The starting design was a 69-residue minibinder whose two helices lay against TssE, a baseplate subunit of the bacterial type VI secretion system.

Target sequence: MYEERLLERIGNLERYEGTRRSTDLSRAISSLINHLQRMLNTRKGSVLIDEDYGIPDMTNFPGENFNEAGIGMSNIIKEFIQKYEPRLGNVKITFEPKGDDLLSLRFKLEGVLVRGNRMPVTFETWIDPNGKVNITE

Starting design: SKEEKLEEAYENFEVYLEGRIEAHEVEFDEFIEENIEEIGTEEFKEEYKKLKKERYNELIELIIKYLNQ

Predicted starting complex, target first:
Amino acid sequence: MYEERLLERIGNLERYEGTRRSTDLSRAISSLINHLQRMLNTRKGSVLIDEDYGIPDMTNFPGENFNEAGIGMSNIIKEFIQKYEPRLGNVKITFEPKGDDLLSLRFKLEGVLVRGNRMPVTFETWIDPNGKVNITE
Amino acid sequence: SKEEKLEEAYENFEVYLEGRIEAHEVEFDEFIEENIEEIGTEEFKEEYKKLKKERYNELIELIIKYLNQ
Repeated sequence: MYEERLLERIGNLERYEGTRRSTDLSRAISSLINHLQRMLNTRKGSVLIDEDYGIPDMTNFPGENFNEAGIGMSNIIKEFIQKYEPRLGNVKITFEPKGDDLLSLRFKLEGVLVRGNRMPVTFETWIDPNGKVNITE
Repeated sequence: SKEEKLEEAYENFEVYLEGRIEAHEVEFDEFIEENIEEIGTEEFKEEYKKLKKERYNELIELIIKYLNQ
């Protein structure tokens, strides 16, 4: 059942002929956001063949200081995106706490579209108290 | 439920696999760019075909490893 779906998914790689022209930058950004949303909400350990893949459990984050937790998480997210999202280059993530909100961790995510003429992009990212990661343009 | 857990595991692996596919496509674009002056030669065509086959086989092995866990 899943075997055939997975084989179909990789079948195009052998036929890949080079960069396809994007006809819609908006679609490229939406695809990137969709993938980032899904990967940032994948718990570390849930992909058994690669134990490094995913985000650690936020409820057990080691820092007791809100700012230490934010800075620590920003480094984790940066390394994860750099390793597993090849369409985004020059990744920079900045912890940007918002006023007196001590329940959500907020970040500015910056980079360039590798396959989009290296156009710079900026996304707002935040982790709610339930541990859900949200990302938007 | 067991069905929900199996679907979640598949979806997590699928997201992981999607990232690996994109990485290889970026690699292929870089290979073409680095060899742009030779792109019409039979030597380039053979090297590019070999590279694509090699990366395809790597993904096959990942899928096999996932299915055997």

The binder's first helix made most of the contacts, reaching target helices and the loops around Ile49 and Pro86. Its second helix lay mainly along target Leu6 and Ile10. All structures and binding effects described here were computed, not measured. Each design was compared with its parent, the best design up to that point.

## Design 1

Asn12→Tyr and Phe13→Val changed neighboring first-helix residues. Asn12 had touched target Thr42 and hydrogen-bonded to Ser46, while Phe13 had rested on target Leu6 and Ile49. When both were introduced, the predicted complex was far weaker. No reliable pose emerged. Crowding a small polar site or shrinking a hydrophobic contact could each explain this.

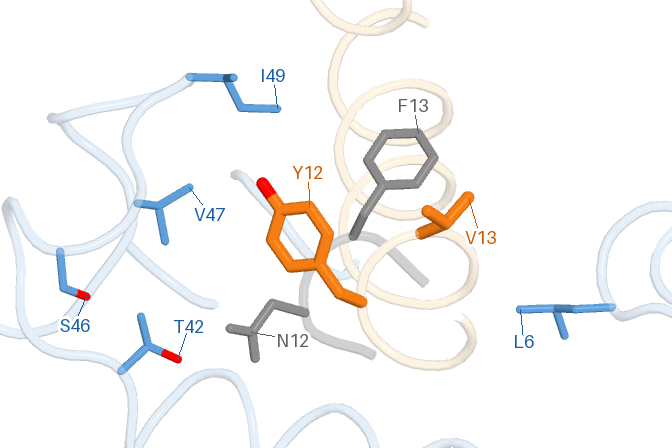
Asn12→Tyr and Phe13→Val near target Leu6, Thr42, Ser46 and Ile49, with old side chains gray, new ones orange and target residues blue. In every panel, a dashed line is a polar contact in that particular model; the discussion ignores those that don't recur across predictions.

## Design 2

Glu18→Lys was paired with Val26→Ala. Glu18 had touched target His35 and formed a salt bridge with Arg38; Val26 had contacted target Pro86 and Arg115. Following these replacements, the modeled complex was much less stable, and the binder's placement was uncertain. Lysine may have been repelled by the arginine, and alanine offered less packing surface.

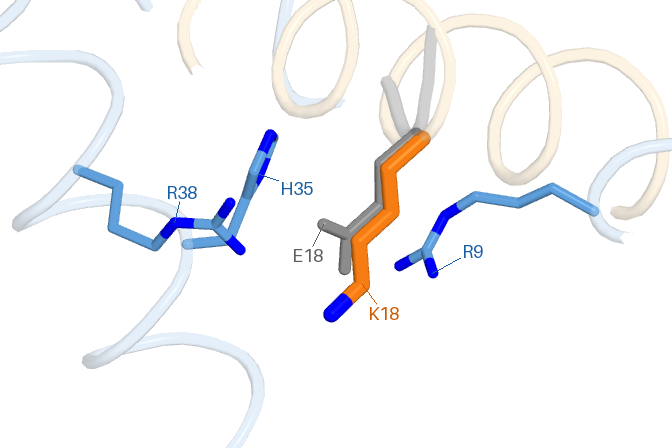
Glu18→Lys, overlaid on the parent's pose, near target Arg9, His35 and Arg38.

## Design 3

Lys52→Met and Leu62→Phe altered the second helix. Lys52 had lain against target Tyr16 and hydrogen-bonded to its backbone, while Leu62 had grazed target Ile49. Modeling suggested that the pair greatly loosened binding. No dependable pose was found. Methionine could not donate that hydrogen bond, though phenylalanine's bulk may also have mattered.

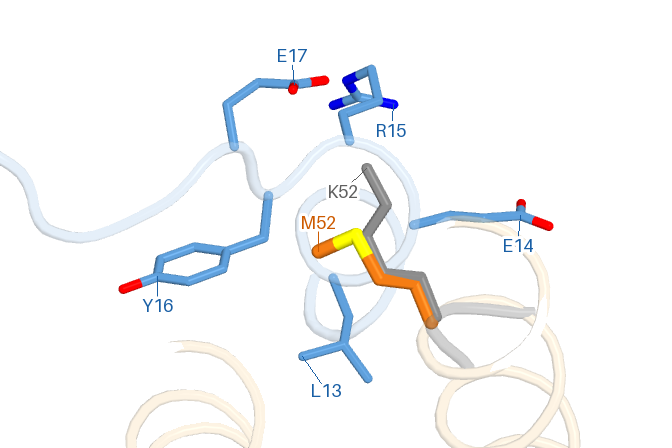
Lys52→Met, overlaid on the parent's pose, beside target Leu13 through Glu17.

## Design 4

Glu18→Gln removed the charge facing target His35 and Arg38, and Ala23→Leu enlarged a residue touching target Pro86. Upon these replacements, the complex was predicted to form about as readily, and the parent was retained. Gln18 kept the His35 contact and hydrogen-bonded to target Arg9, perhaps offsetting the lost salt bridge. Leu23 still touched Pro86.

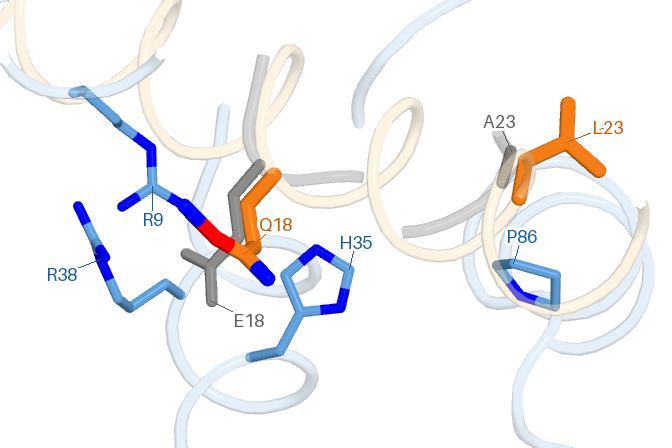
Glu18→Gln and Ala23→Leu with target Arg9, His35, Arg38 and Pro86.

## Design 5

Ala23→Gly removed the methyl group against target Pro86, while His24→Tyr replaced a residue with no consistent target contact. What the pair did was boost predicted binding, and this design became the parent. Gly23 only brushed Pro86, but Tyr24 reached target Leu13. Covering that leucine with an aromatic ring plausibly helped, although neither replacement was tested alone.

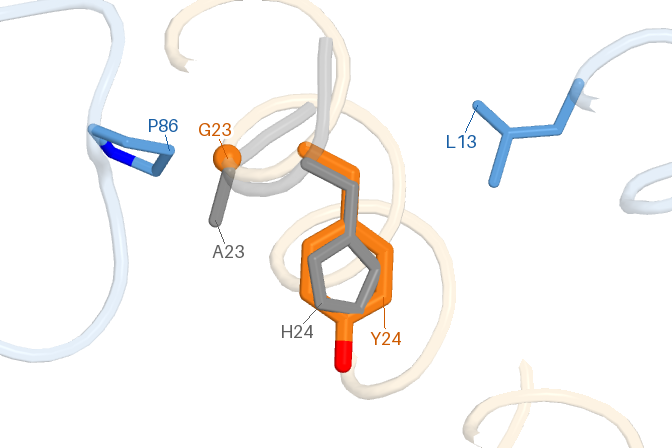
His24→Tyr and Ala23→Gly with target Leu13 and Pro86.

## Design 6

This design combined Asn12→Leu, Leu17→Trp, Glu22→Gln and Ile63→Leu. On the target, Asn12 had engaged Thr42 and Ser46, Leu17 had grazed Leu6, Glu22 had salt-bridged to Arg87 and Arg115, and Ile63 had covered Leu6 and Ile10. Predicted affinity turned out far lower. With no trustworthy pose, lost polar bonds and crowding by tryptophan remained possible explanations.

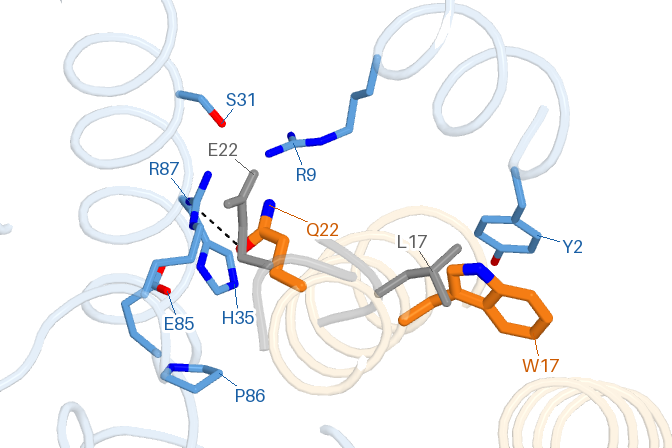
Glu22→Gln and Leu17→Trp amid target residues including Arg9, His35 and Arg87.

## Design 7

Leu59→Gln changed a residue lying on target Ile10 and Leu13, and Gln69→Trp changed the binder's last residue, against target Leu48. With both introduced, the computed complex was much weaker. Trp69 still met Leu48, but Gln59 lost Ile10, and binder Tyr24 and Phe28 left Leu13. A polar amide probably suited this hydrophobic patch poorly.

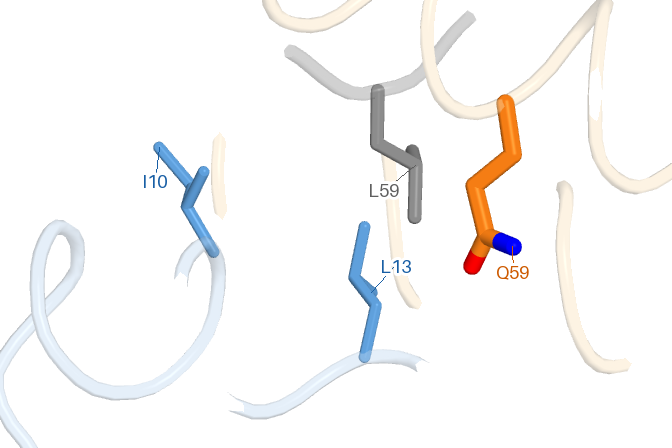
Leu59→Gln beside target Ile10 and Leu13.

## Design 8

Val15→Ile, Val26→Ile, Lys52→Gln and Leu59→Ala came together. On the target, Val15 had contacted His35, Arg38 and Met39, and Val26 had touched Val114 and Arg115. Lys52 had bonded to the backbone of target Glu14 and Tyr16, and Leu59 had covered target Ile10 and Leu13. Following these replacements, the modeled complex was more stable, and all four were carried forward.

Ile15 kept the same partners, while Ile26 added target Pro86 and Arg87. Gln52 bonded to the backbone of target Leu13 and Tyr16, and Ala59 retained only Ile10. Fuller packing with preserved hydrogen bonding may explain the gain, but no single replacement could be credited.

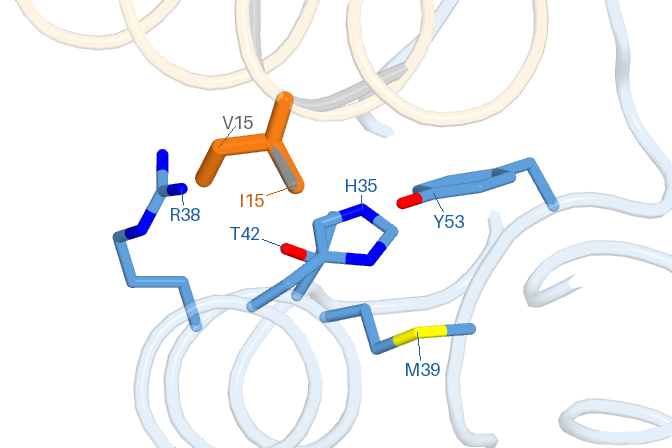
Val15→Ile among target His35, Arg38, Met39, Thr42 and Tyr53.

## Design 9

The replacements were Tyr10→Leu, Asn12→Leu, Glu22→Trp and Asp29→His. Tyr10 had lain across target Tyr2, Arg5 and Leu6, and Asn12 had bonded to target Ser46. Glu22 and Asp29 had paired with target Arg87 and Arg115, respectively, with Asp29 also bonding to target Tyr16 and Thr19. The modeled complex suggested looser binding than the parent's.

Leu10 made no lasting contact, and His29 only skimmed the target. Leu12 touched Ser46, and Trp22 lay against target Arg9 and Arg87, but this packing apparently did not make up for the lost polar bonds.

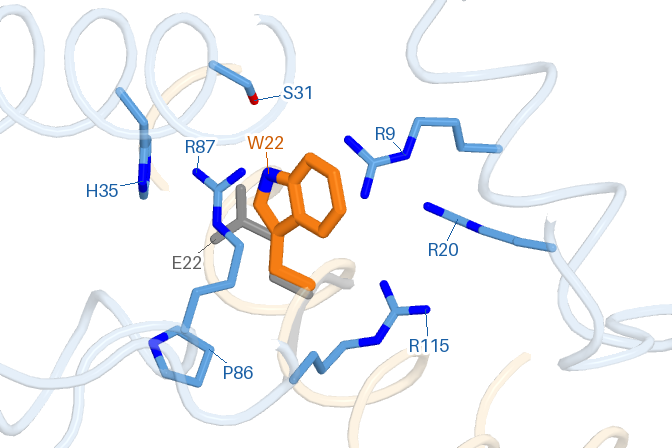
Glu22→Trp among target residues including Arg9, Pro86, Arg87 and Arg115.

## Design 10

Tyr10→Leu, at the contact with target Tyr2, Arg5 and Leu6, was paired with Glu25→Leu. Glu25 had touched target Tyr16 and salt-bridged to Arg115. Upon these replacements, the complex was predicted to form far less readily. Neither leucine held a steady contact, and binder Leu17 and Ile21 left target Ile10. Losing two separate anchors may have loosened the helix between them.

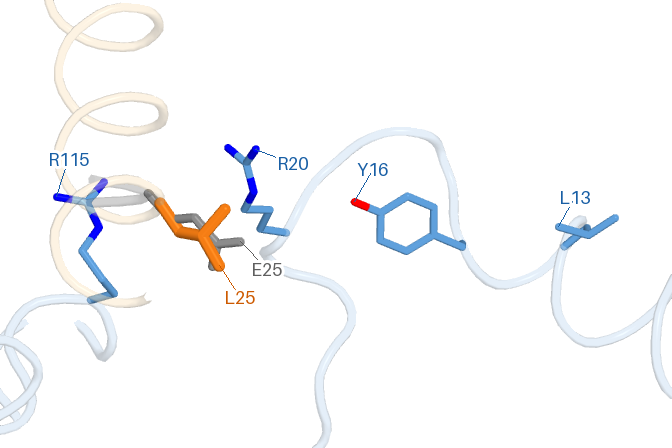
Glu25→Leu near target Leu13, Tyr16, Arg20 and Arg115.

## Design 11

Glu22→Leu removed the acid paired with target Arg87, and Tyr48→Lys replaced a residue hydrogen-bonded to the backbone of target Tyr16. What the pair did was sharply reduce predicted binding. Leu22 touched target Pro86 and Arg87, while Lys48 found no stable partner. The binder shifted, and its Tyr10 lost target Tyr2, Arg5 and Leu6, suggesting that one or both polar links had helped position it.

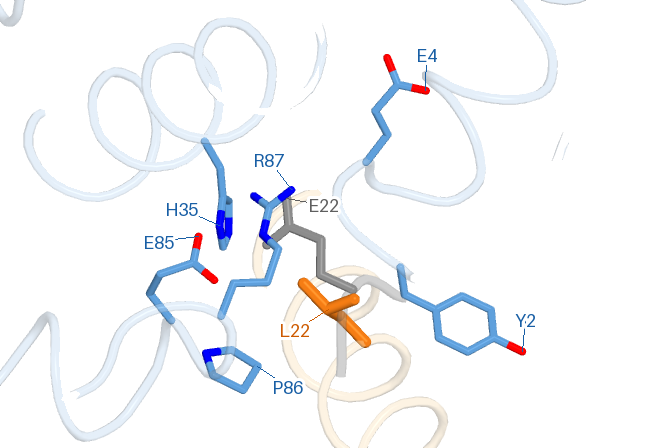
Glu22→Leu with target residues including Glu85, Pro86 and Arg87.

## Design 12

Tyr10→Leu, facing target Tyr2, Arg5 and Leu6, came with Glu42→Asp, at a position without regular target contact. Predicted affinity turned out lower. Neither new residue engaged the target, and binder Phe13 lost target Leu6. Because position 42 lay outside the interface, position 10 was the likelier cause: leucine lacked tyrosine's reach and could not reproduce its hydrogen bond to Arg5.

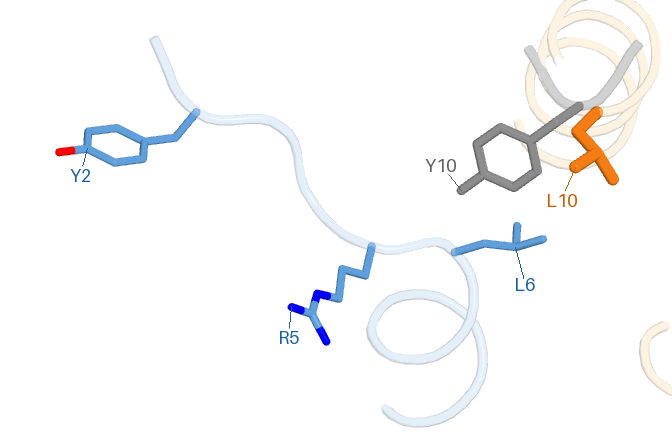
Tyr10→Leu beside target Tyr2, Arg5 and Leu6.

## Design 13

This design introduced Glu18→Asn, Phe28→Tyr, Lys53→Gln and Tyr56→Leu. On the target, Glu18 had engaged His35 and Arg38, Phe28 had covered Leu13 and Tyr16, Lys53 had salt-bridged to Glu14, and Tyr56 had touched Ile10 and Glu14. With all four in place, the predicted complex was weaker.

Tyr28 and Leu56 kept their partners, Tyr28 adding a bond to Leu13's backbone. Asn18 exchanged its contacts for a hydrogen bond to target Arg9, and Gln53 held Glu14 by a hydrogen bond only. Reduced charge pairing may have contributed, though Design 4 had tolerated a neutral residue at position 18.

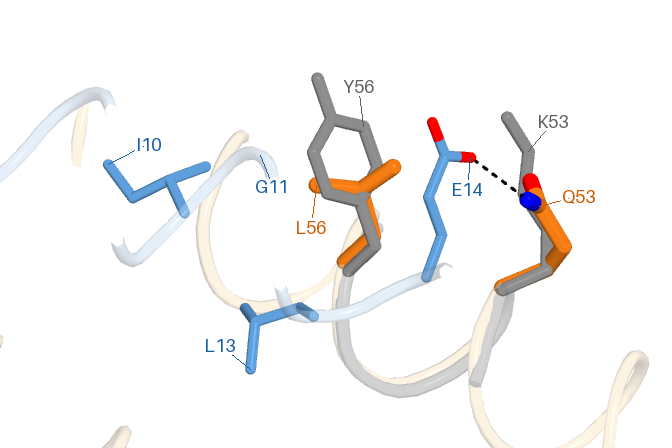
Tyr56→Leu and Lys53→Gln along target Ile10, Gly11, Leu13 and Glu14.

## Design 14

Tyr16→Leu was combined with Lys49→Glu. The binder's Tyr16 had nestled among target Val47, Ile49, Asp50, Tyr53 and Tyr84, hydrogen-bonding to Asp50; Lys49 had no persistent contact. Following these replacements, the modeled complex was far less stable. Leu16 reached only Asp50 and Tyr53, and Glu49 remained unengaged. Leucine probably underfilled a pocket suited to a ring with a hydroxyl tip.

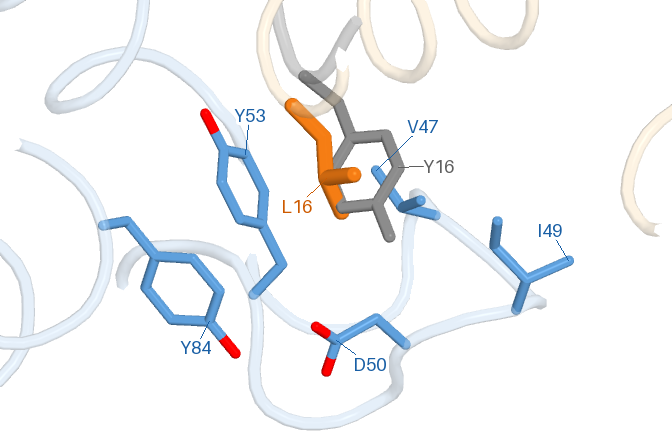
Tyr16→Leu among target Val47, Ile49, Asp50, Tyr53 and Tyr84.

## Design 15

Ile21→Leu changed a residue against target Arg9 and Ile10, and Ala59→Leu enlarged another against Ile10. Modeling suggested that these greatly loosened binding. Leu59 still touched Ile10, but Leu21 moved to target Leu13, and binder Glu25 and Phe28 lost target Tyr16. Since earlier parents had accommodated Leu59, altered branching at position 21, or the combination, may have disturbed the fit.

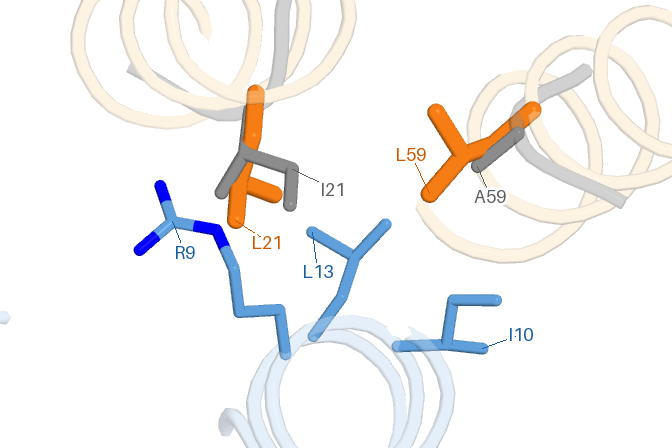
Ile21→Leu and Ala59→Leu near target Arg9, Ile10 and Leu13.

## Design 16

Glu18→Met replaced the partner of target His35 and Arg38, while Ile21→Ala shortened the side chain on target Arg9 and Ile10. Upon these replacements, the complex was predicted to form much less readily. Its pose was unresolved, so lost polar bonding and lost packing could not be told apart.

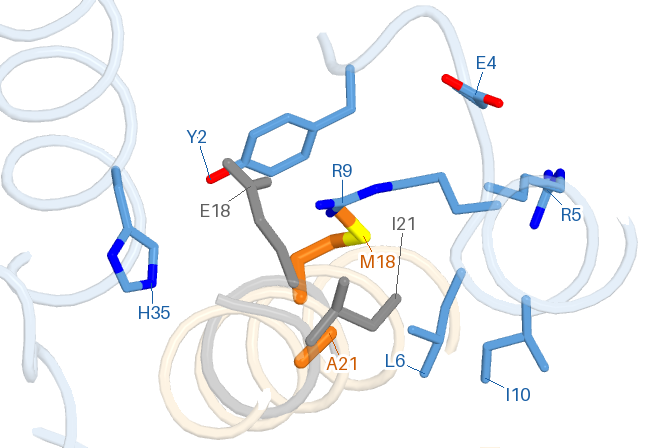
Glu18→Met and Ile21→Ala with target residues including Arg9, Ile10 and His35.

## What the predictions favored

Design 8 was the best overall, with a confidently modeled interface and better predicted binding than the start. It carried Val15→Ile, Ala23→Gly, His24→Tyr, Val26→Ile, Lys52→Gln and Leu59→Ala.

Final design: SKEEKLEEAYENFEIYLEGRIEGYEIEFDEFIEENIEEIGTEEFKEEYKKLQKERYNEAIELIIKYLNQ

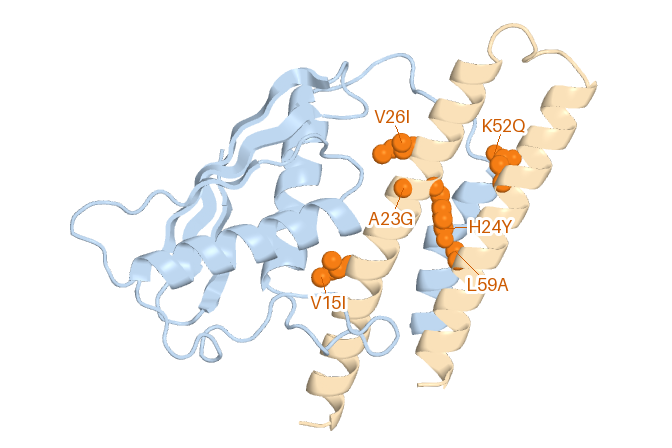
The final complex, with the target pale blue, the binder pale orange and side chains differing from the start as orange spheres.

The predictions favored tyrosines at binder positions 10 and 16, one spanning target Tyr2, Arg5 and Leu6, the other filling the pocket at target Asp50. The target's Leu6, Ile10 and Leu13 suited nonpolar or aromatic cover from binder Phe13, Ile21, Tyr24, Phe28 and Ile63, with alanine sufficient at 59. Isoleucines at 15 and 26 fitted against target Met39 and Pro86, respectively.

Around this packing, the predictions favored acids at binder positions 22, 25 and 29, facing target Arg87 and Arg115, and glutamate or glutamine at 18. Binder Asn12, Tyr48 and Gln52 supplied hydrogen bonds, and Lys53 paired with target Glu14. Because replacements always came in groups, these preferences were inferences. The changes to avoid appeared to be shrinking the anchoring tyrosines, putting a polar residue at 59, and trading charged or hydrogen-bonding partners for hydrophobic ones.